Editing a Minibinder Against a Nocardia TetR Family Regulator

The target is a TetR family transcriptional regulator from Nocardia.

Target sequence: MRGNDSGSDPKSVMRLGFELAIVLLDATEAVATQALERLEVAAGDWARDGVPIDTVQHAIHRGVKVSLDRIDPTGERGCADRAFLVDMLDLLTSTVSRAYVAAIQDP

Starting binder sequence: SAKEEKEKLLERYAKTLIKLLKEGDEEKIWEYVDKIFKDESLSDIKEIGKLIDKEDPEANKKLSDLALDIAFAFILN

Predicted starting complex, target first:
Amino acid sequence: MRGNDSGSDPKSVMRLGFELAIVLLDATEAVATQALERLEVAAGDWARDGVPIDTVQHAIHRGVKVSLDRIDPTGERGCADRAFLVDMLDLLTSTVSRAYVAAIQDP
Amino acid sequence: SAKEEKEKLLERYAKTLIKLLKEGDEEKIWEYVDKIFKDESLSDIKEIGKLIDKEDPEANKKLSDLALDIAFAFILN
């Protein structure tokens, strides 16, 4: 990992962006509210563009899994961090699902 | 103490990120974020985000917008 990433790999940067977004959702409530609103709008657009919901939900699960792998198992906050990521998974997937249902019902 | 030194390190990360965000060079921002993610735990990275928001909420908003733009690209690819 260290020294393997040249810093210009698009998939590696994209994964880092997703991880940072998850972290920022916990850091401040105002940022979290704005981020979820943006996700709901984006998911509606993806639904109207014909992006399969499975594509979106799989990507969310992959991103959360990467964040789970970063939890320090010996850290004081390990249990809380895991619970947070599970809550985030629920929140993110629910937001996407709501947007997809809304797009089908009111295209 | 070790705890105090960690707190000072996290504060320095936050101040440097704010500086980079104000300069607006996205490549430098992502290189620095990548360094932080390689070296620090999830809990410490969350603390850096809180420190950025406390010191410069507009910089934190810019960072979150940048992260979301990239995260949405991740989802589609």
């Amino acid at each position: 990992m260290r020294g393997n990433d040249s810093g210009s790999d698009p998939k590696s940067v994209m994964r880092l962006g997703f991880e940072l977004a998850i972290v920022l959702l916990d850091a401040t409530e105002a940022v979290a509210t704005q981020a979820l609103e943006r996700l709901e709008v984006a998911a509606g657009d993806w639904a109207r563009d014909g992006v399969p919901i499975d594509t979106v939900q799989h990507a969310i699960h992959r991103g959360v899994k990467v964040s789970l792998d970063r939890i320090d198992p010996t850290g004081e906050r390990g249990c809380a961090d895991r619970a947070f990521l599970v809550d985030m998974l629920d929140l993110l997937t629910s937001t996407v699902s709501r947007a997809y249902v809304a797009a089908i019902q009111d295209p | 103490s070790a705890k105090e030194e960690k707190e000072k390190l996290l504060e320095r990360y936050a101040k440097t990120l704010i500086k980079l965000l104000k300069e607006g060079d996205e490549e430098k921002i992502w290189e620095y974020v990548d360094k932080i993610f390689k070296d620090e735990s999830l809990s410490d990275i969350k603390e850096i985000g809180k420190l950025i928001d406390k010191e410069d909420p507009e910089a934190n908003k810019k960072l979150s917008d940048l992260a979301l733009d990239i995260a949405f690209a991740f989802i589609l690819n």

All structures and effects on binding described here are computed predictions, not experimental measurements.

Q: With the starting design as the reference, what does L63K do in the binder's fourth helix?

A: It is predicted to diminish binding. Binder Leu63 rests against target Leu20 and Leu24, whereas the lysine mutant cannot be placed on the target with confidence. A charged side chain probably suits this hydrophobic patch poorly.

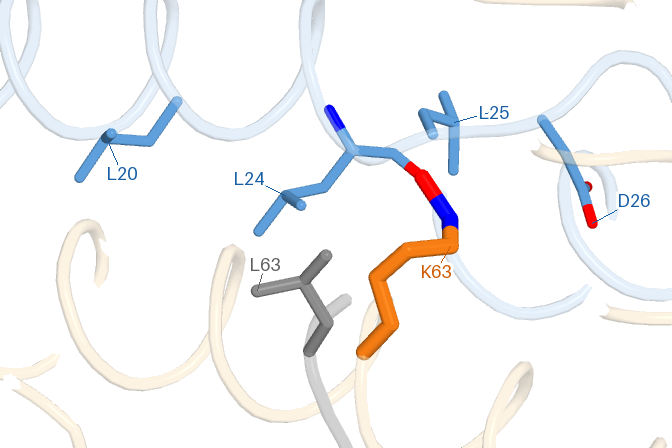
L63K near target Leu20 and Leu24, with the old side chain gray, the new one orange and target residues blue. Dashes in these pictures mark polar contacts in a single prediction; the text follows the consensus of the predictions, so the two can differ.

Q: How does A67H fare, one turn along the same helix?

A: This edit is expected to hurt. Binder Ala67 nestles against target Leu20 and Ala21, and with histidine no reliable binding arrangement emerges. The likely problem is a bulky, polar ring in a space that fits a methyl group.

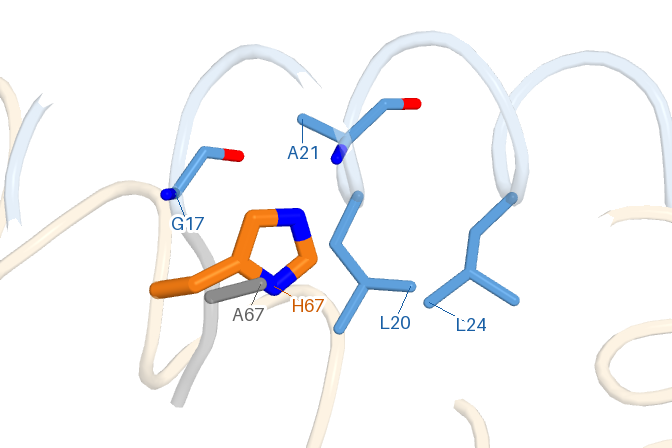
A67H beside target Gly17, Leu20, Ala21 and Leu24.

Q: What follows from F37W in the second helix?

A: Predicted binding is about the same, so the edit is dropped. Binder Phe37 lies against target Leu16, Glu19, Leu20 and Arg70. Tryptophan adds a hydrogen bond to Glu19 but gives up Leu20, and binder Trp30 and Ile45 lose touch with target Leu16 and Val23, respectively. The gain and losses may cancel.

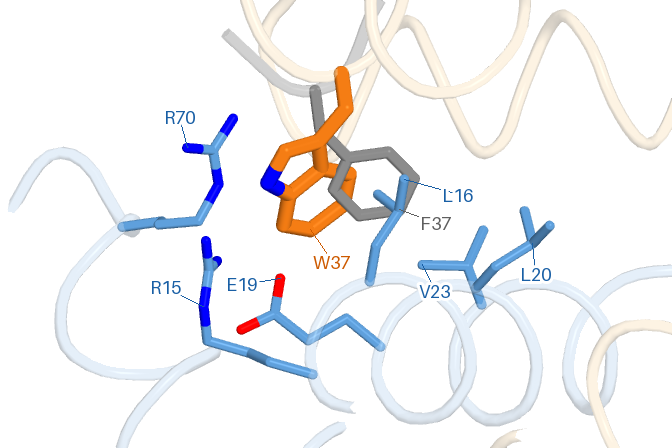
F37W among target Leu16, Glu19, Leu20 and Arg70.

Q: What is the effect of D53E in the third helix?

A: It is predicted to boost binding, and this mutant becomes the reference. Both aspartate and glutamate touch Thr28 in a target loop. Glutamate keeps the negative charge and may reach the loop more comfortably, although the contacts do not reveal why it does better.

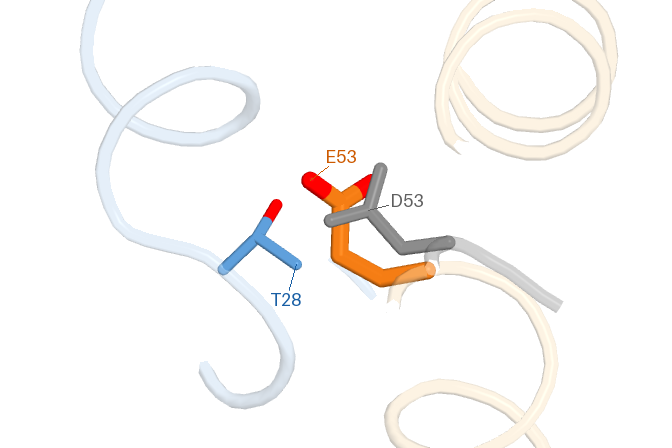
D53E next to target Thr28.

Q: What happens when I45L in the third helix is paired with A67M?

A: The pair is predicted to destabilize the complex greatly. Binder Ile45 leans on target Val23, but Leu45 finds no lasting partner. Met67 leaves alanine's place against target Leu20 and Ala21 and only grazes Phe18, Glu19 and Ile22. The binder shifts, and its Trp30 and Val33 come away from target Leu16. Crowding at position 67 would fit the histidine result, though these two edits cannot be separated.

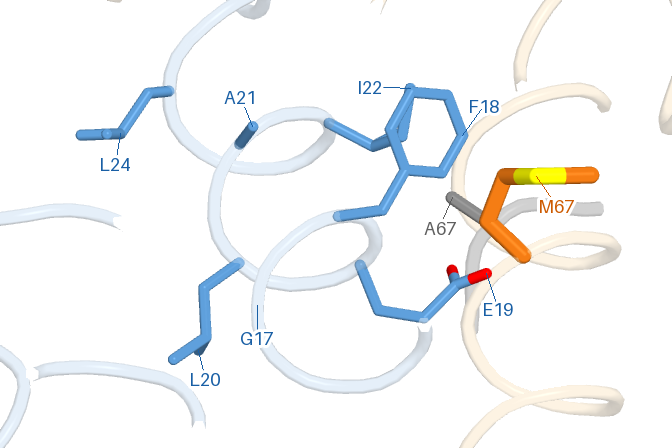
A67M with target residues including Phe18, Leu20, Ala21 and Ile22.

Q: How does a mutant with L9I in the first helix and S43N in the third compare?

A: It is computed to be favorable, and both edits enter the reference. Binder position 9 has no steady contact with the target in either form. Binder Ser43 touches target Arg77 and hydrogen-bonds to Asp81, while Asn43 merely brushes them. Binder Lys46 loses its salt bridge to Asp81, but binder Trp30, Phe37 and Leu42 gain contact with target Val13, Val23 and Asp81, respectively. The benefit may come from this wider packing, and neither edit can be credited alone.

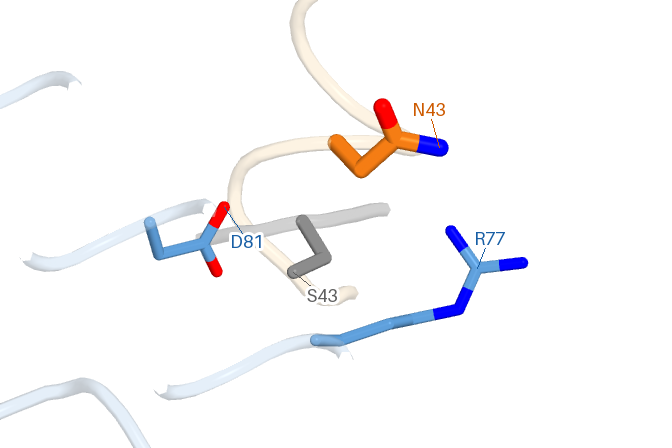
S43N near target Arg77 and Asp81.

Q: What does D34E do in the second helix?

A: It is expected to hurt a great deal. Either acid at this binder position touches target Leu16, but with glutamate, binder Phe37 loses target Val23 and binder Lys46 loses target Phe84. The longer side chain may disturb how the binder sits, though the local contact does not explain so large an effect.

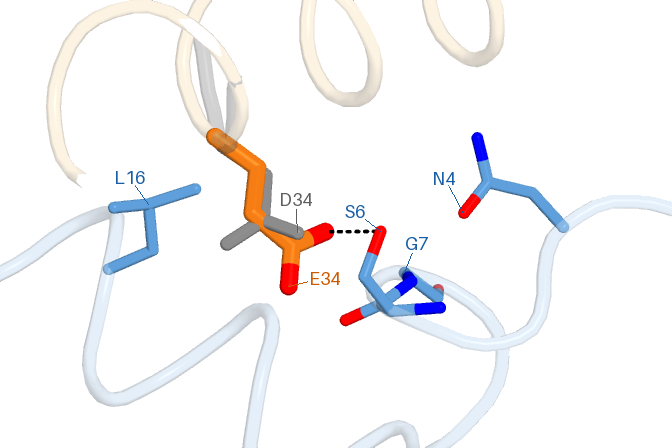
D34E with target Leu16 and nearby Asn4, Ser6 and Gly7.

Q: What comes of combining K50E in the third helix with F74A in the fourth?

A: Predicted binding diminishes sharply. Binder position 50 keeps its contact with target Ala27 despite the charge reversal. Binder Phe74 spans target Met14, Arg15, Phe18, Arg62 and Gly63, whereas alanine reaches only Met14. Binder Lys46 also parts from target Phe84. Removing the ring is the more obvious cause, but a new acid near target Asp26 could contribute.

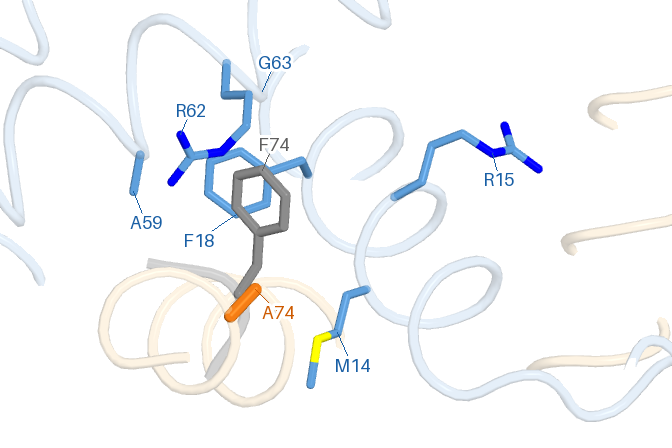
F74A among target Met14, Arg15, Phe18, Arg62 and Gly63.

Q: How do G49R in the third helix and A71S in the fourth fare together?

A: They are computed to be highly unfavorable. Binder Gly49 hardly meets target Leu24 and Ala27, while arginine presses on both and hydrogen-bonds to the backbone of Asp26. Binder Ser71 keeps alanine's contact with target Phe18 and adds hydrogen bonds to the backbone of Gly17 and Phe18. Meanwhile, binder Lys50 and Ser64 lose target Ala27 and Val31, respectively. The new bonds may not repay the cost of fitting polar groups into close quarters, and either edit could be responsible.

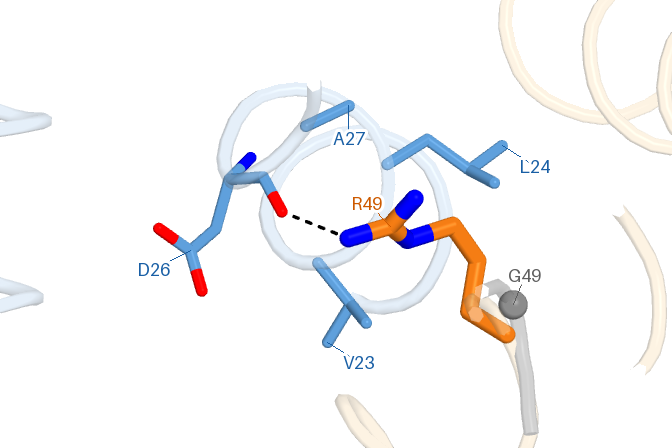
G49R beside target Val23, Leu24, Asp26 and Ala27.

Q: What does N43K do at the start of the third helix?

A: It is predicted to destabilize the complex substantially. Binder Asn43 lightly touches target Arg77 and Asp81, and lysine only skims Asp81, forming no salt bridge. Repulsion from Arg77 is plausible, since serine and asparagine are both uncharged, but such faint contacts leave the cause uncertain.

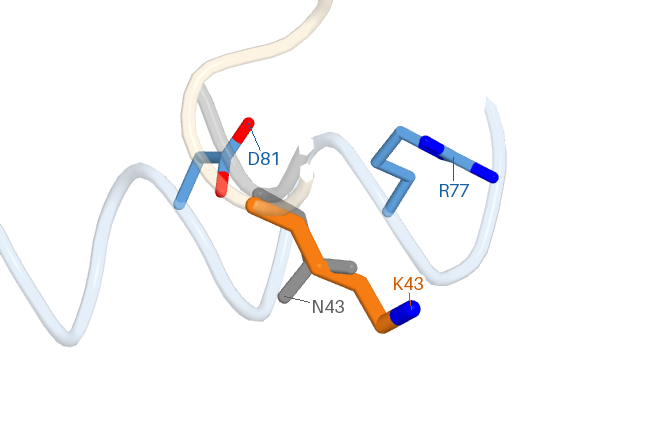
N43K near target Arg77 and Asp81.

Q: How does I75W fare near the end of the fourth helix?

A: A large drop in binding is predicted. Binder Ile75 sits among target Phe18, Trp46, Val56 and Ala59. Tryptophan reaches Leu39 and Ile60 but loses Val56, and the neighboring binder Phe74 comes off target Gly63. The pocket is hydrophobic, yet the large ring probably overfills it.

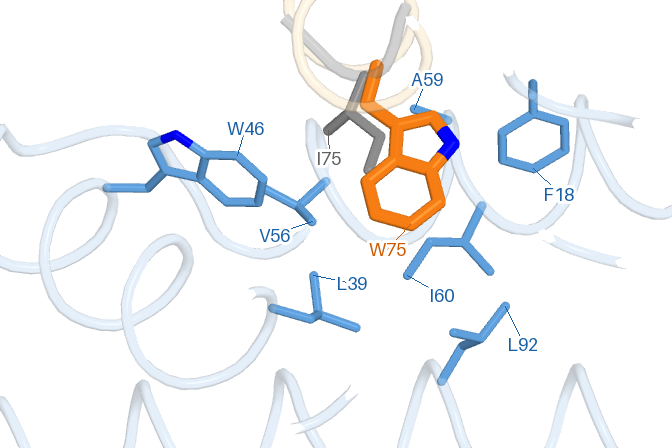
I75W among target Phe18, Leu39, Trp46, Val56, Ala59 and Ile60.

Q: What happens with K46L in the third helix plus D69R in the fourth?

A: The combination is expected to hurt badly. In the reference, binder Lys46 lies along target Val23 and Phe84 and forms a salt bridge with Asp26, while binder Asp69 pairs with target Arg38. The mutant has no dependable modelled position on the target. Leucine cannot pair with an acid and arginine should repel Arg38, so both edits may contribute.

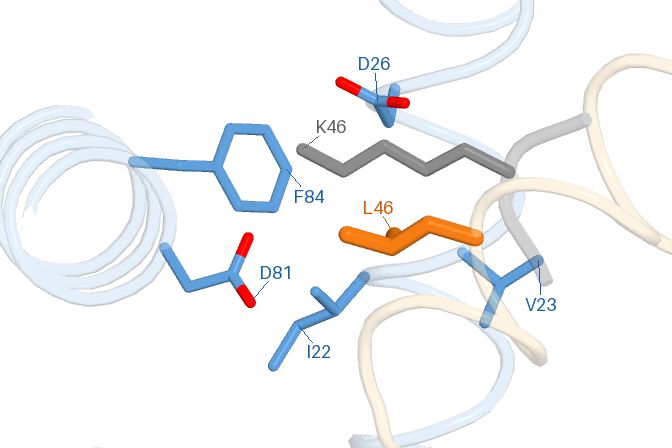
K46L with target Val23, Asp26, Asp81 and Phe84.

Q: What is the result of reversing a charge in the third helix with E53R?

A: It is computed to be strongly unfavorable. Arginine still touches target Thr28, but contacts change elsewhere. Binder Lys46 regains its salt bridge to target Asp81 and binder Asp65 hydrogen-bonds to target Gln34, while binder Phe37 and Lys46 lose target Val23 and Phe84, respectively. Both acids do better at position 53, suggesting a preference for negative charge that the Thr28 contact alone does not explain.

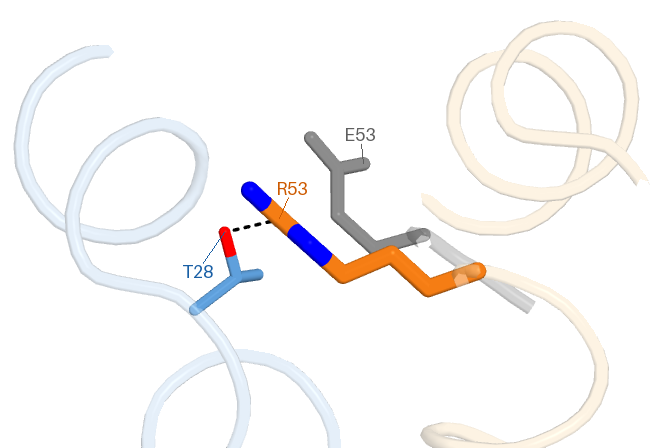
E53R next to target Thr28.

Q: What does I70Q do in the fourth helix?

A: It is predicted to boost binding greatly and is carried into the reference. Binder Ile70 contacts target Val13, Met14 and Gly17, whereas glutamine keeps only Val13. Elsewhere, binder Asn43 settles against target Arg77 and binder Leu42 leaves target Asp81. The contacts offer no clear reason for the gain. Perhaps an unbranched, helix-friendly side chain lets the helix sit more easily against the target.

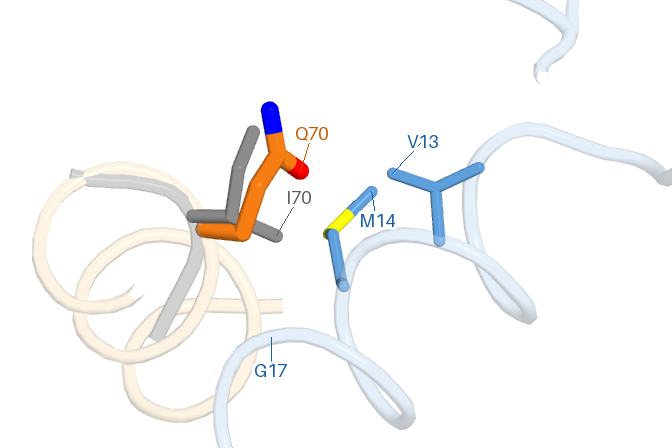
I70Q beside target Val13, Met14 and Gly17.

Q: How does the pairing of E27W in the second helix and N60R in the fourth compare?

A: It is computed to be roughly neutral and is not kept. Binder Glu27 has no stable target contact, and tryptophan just grazes target Ser8. Binder Asn60 skims target Leu24, Thr28 and Val31, while arginine rests on Leu24 and hydrogen-bonds to its backbone. Binder Glu53 gains a hydrogen bond to target Thr28, and the salt bridge with target Asp26 passes from binder Lys46 to Lys50. These changes seem to rearrange the interface without improving it.

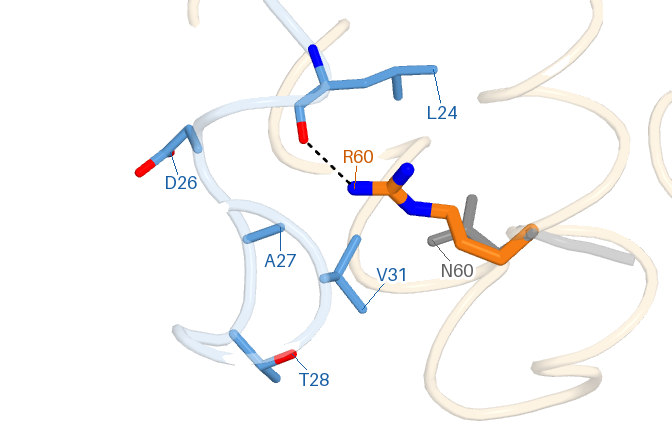
N60R near target Leu24, Asp26, Thr28 and Val31.

Q: What follows from K38V in the second helix?

A: Binding is expected to change little, and the reference stands. Lysine and valine at this binder position each make only glancing contact with target Arg70, although binder Leu42 returns to target Asp81 in the mutant. The position is probably too peripheral for this swap to matter.

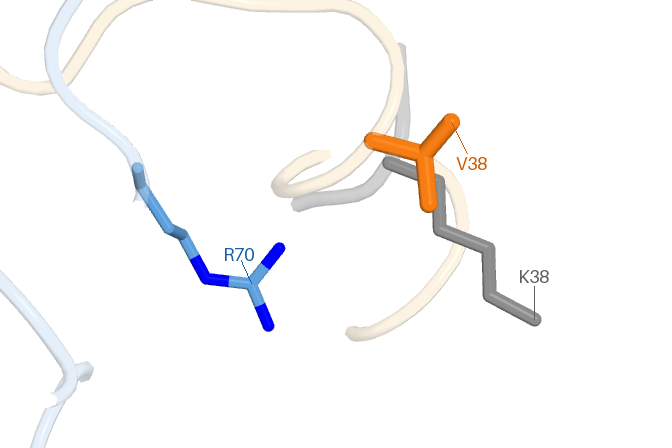
K38V near target Arg70.

Q: What does adding a hydroxyl group with F37Y do?

A: The predicted stability of the complex is essentially unchanged, so binder Phe37 stays. Tyrosine retains target Leu16, Glu19, Leu20 and Arg70, loses Val23, and hydrogen-bonds to the backbone of Glu19 and Leu20. As with tryptophan, polar bonding appears to be traded for hydrophobic contact.

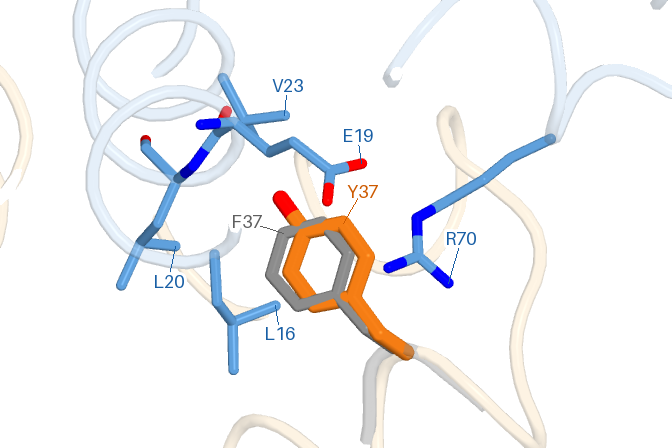
F37Y among target Leu16, Glu19, Leu20, Val23 and Arg70.

Q: How does G49A fare in the third helix?

A: It is expected neither to help nor to hurt appreciably, and it is not adopted. Like glycine, alanine only brushes target Leu24, Ala27 and Thr28, while binder Leu63 loses its contact with Leu24. There seems to be room for a methyl group but little to gain from one.

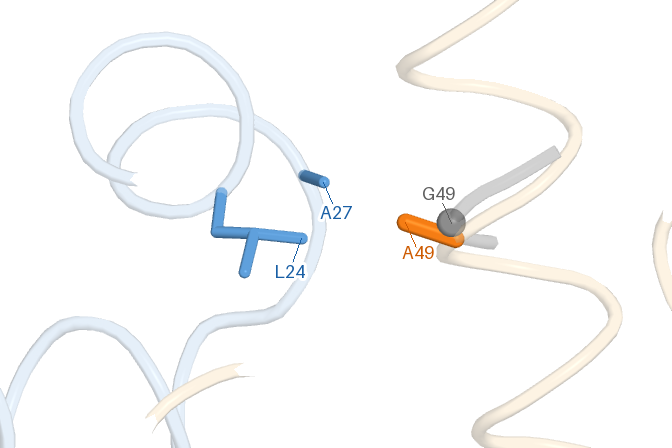
G49A beside target Leu24 and Ala27.

The best design overall carries L9I, S43N, D53E and I70Q. It is predicted to bind far better than the starting design, and its interface is modelled with confidence.

Final binder sequence: SAKEEKEKILERYAKTLIKLLKEGDEEKIWEYVDKIFKDESLNDIKEIGKLIEKEDPEANKKLSDLALDQAFAFILN

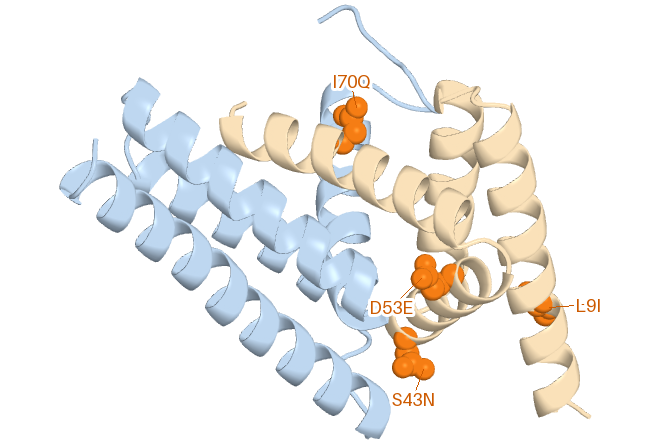
The final complex, with the target pale blue, the binder pale orange and side chains that differ from the start as orange spheres.

For this target, the predictions favor hydrophobic coverage of the helix running from Val13 to Leu24. Binder Trp30, Val33, Phe37, Ile45 and Leu63 supply much of it, with any of the tested aromatic rings acceptable at position 37. Small side chains appear best where the binder comes close: alanine at 67, probably alanine at 71, and glycine or alanine at 49. Binder Phe72, Phe74, Ile75 and Leu76 cover the region around target Phe18 and Trp46, where the results favor isoleucine over tryptophan at 75 and suggest keeping the ring at 74.

Among polar residues, the favored design pairs binder Lys46 with target Asp26, and binder Asp65 and Asp69 with target Arg38. The predictions also prefer aspartate at binder position 34, an uncharged residue such as asparagine at 43, glutamate at 53 and glutamine at 70. They argue against positive charge at 43, 53 and 63, against bulk at 67 and 75, and against assuming that extra contacts or hydrogen bonds make a better binder.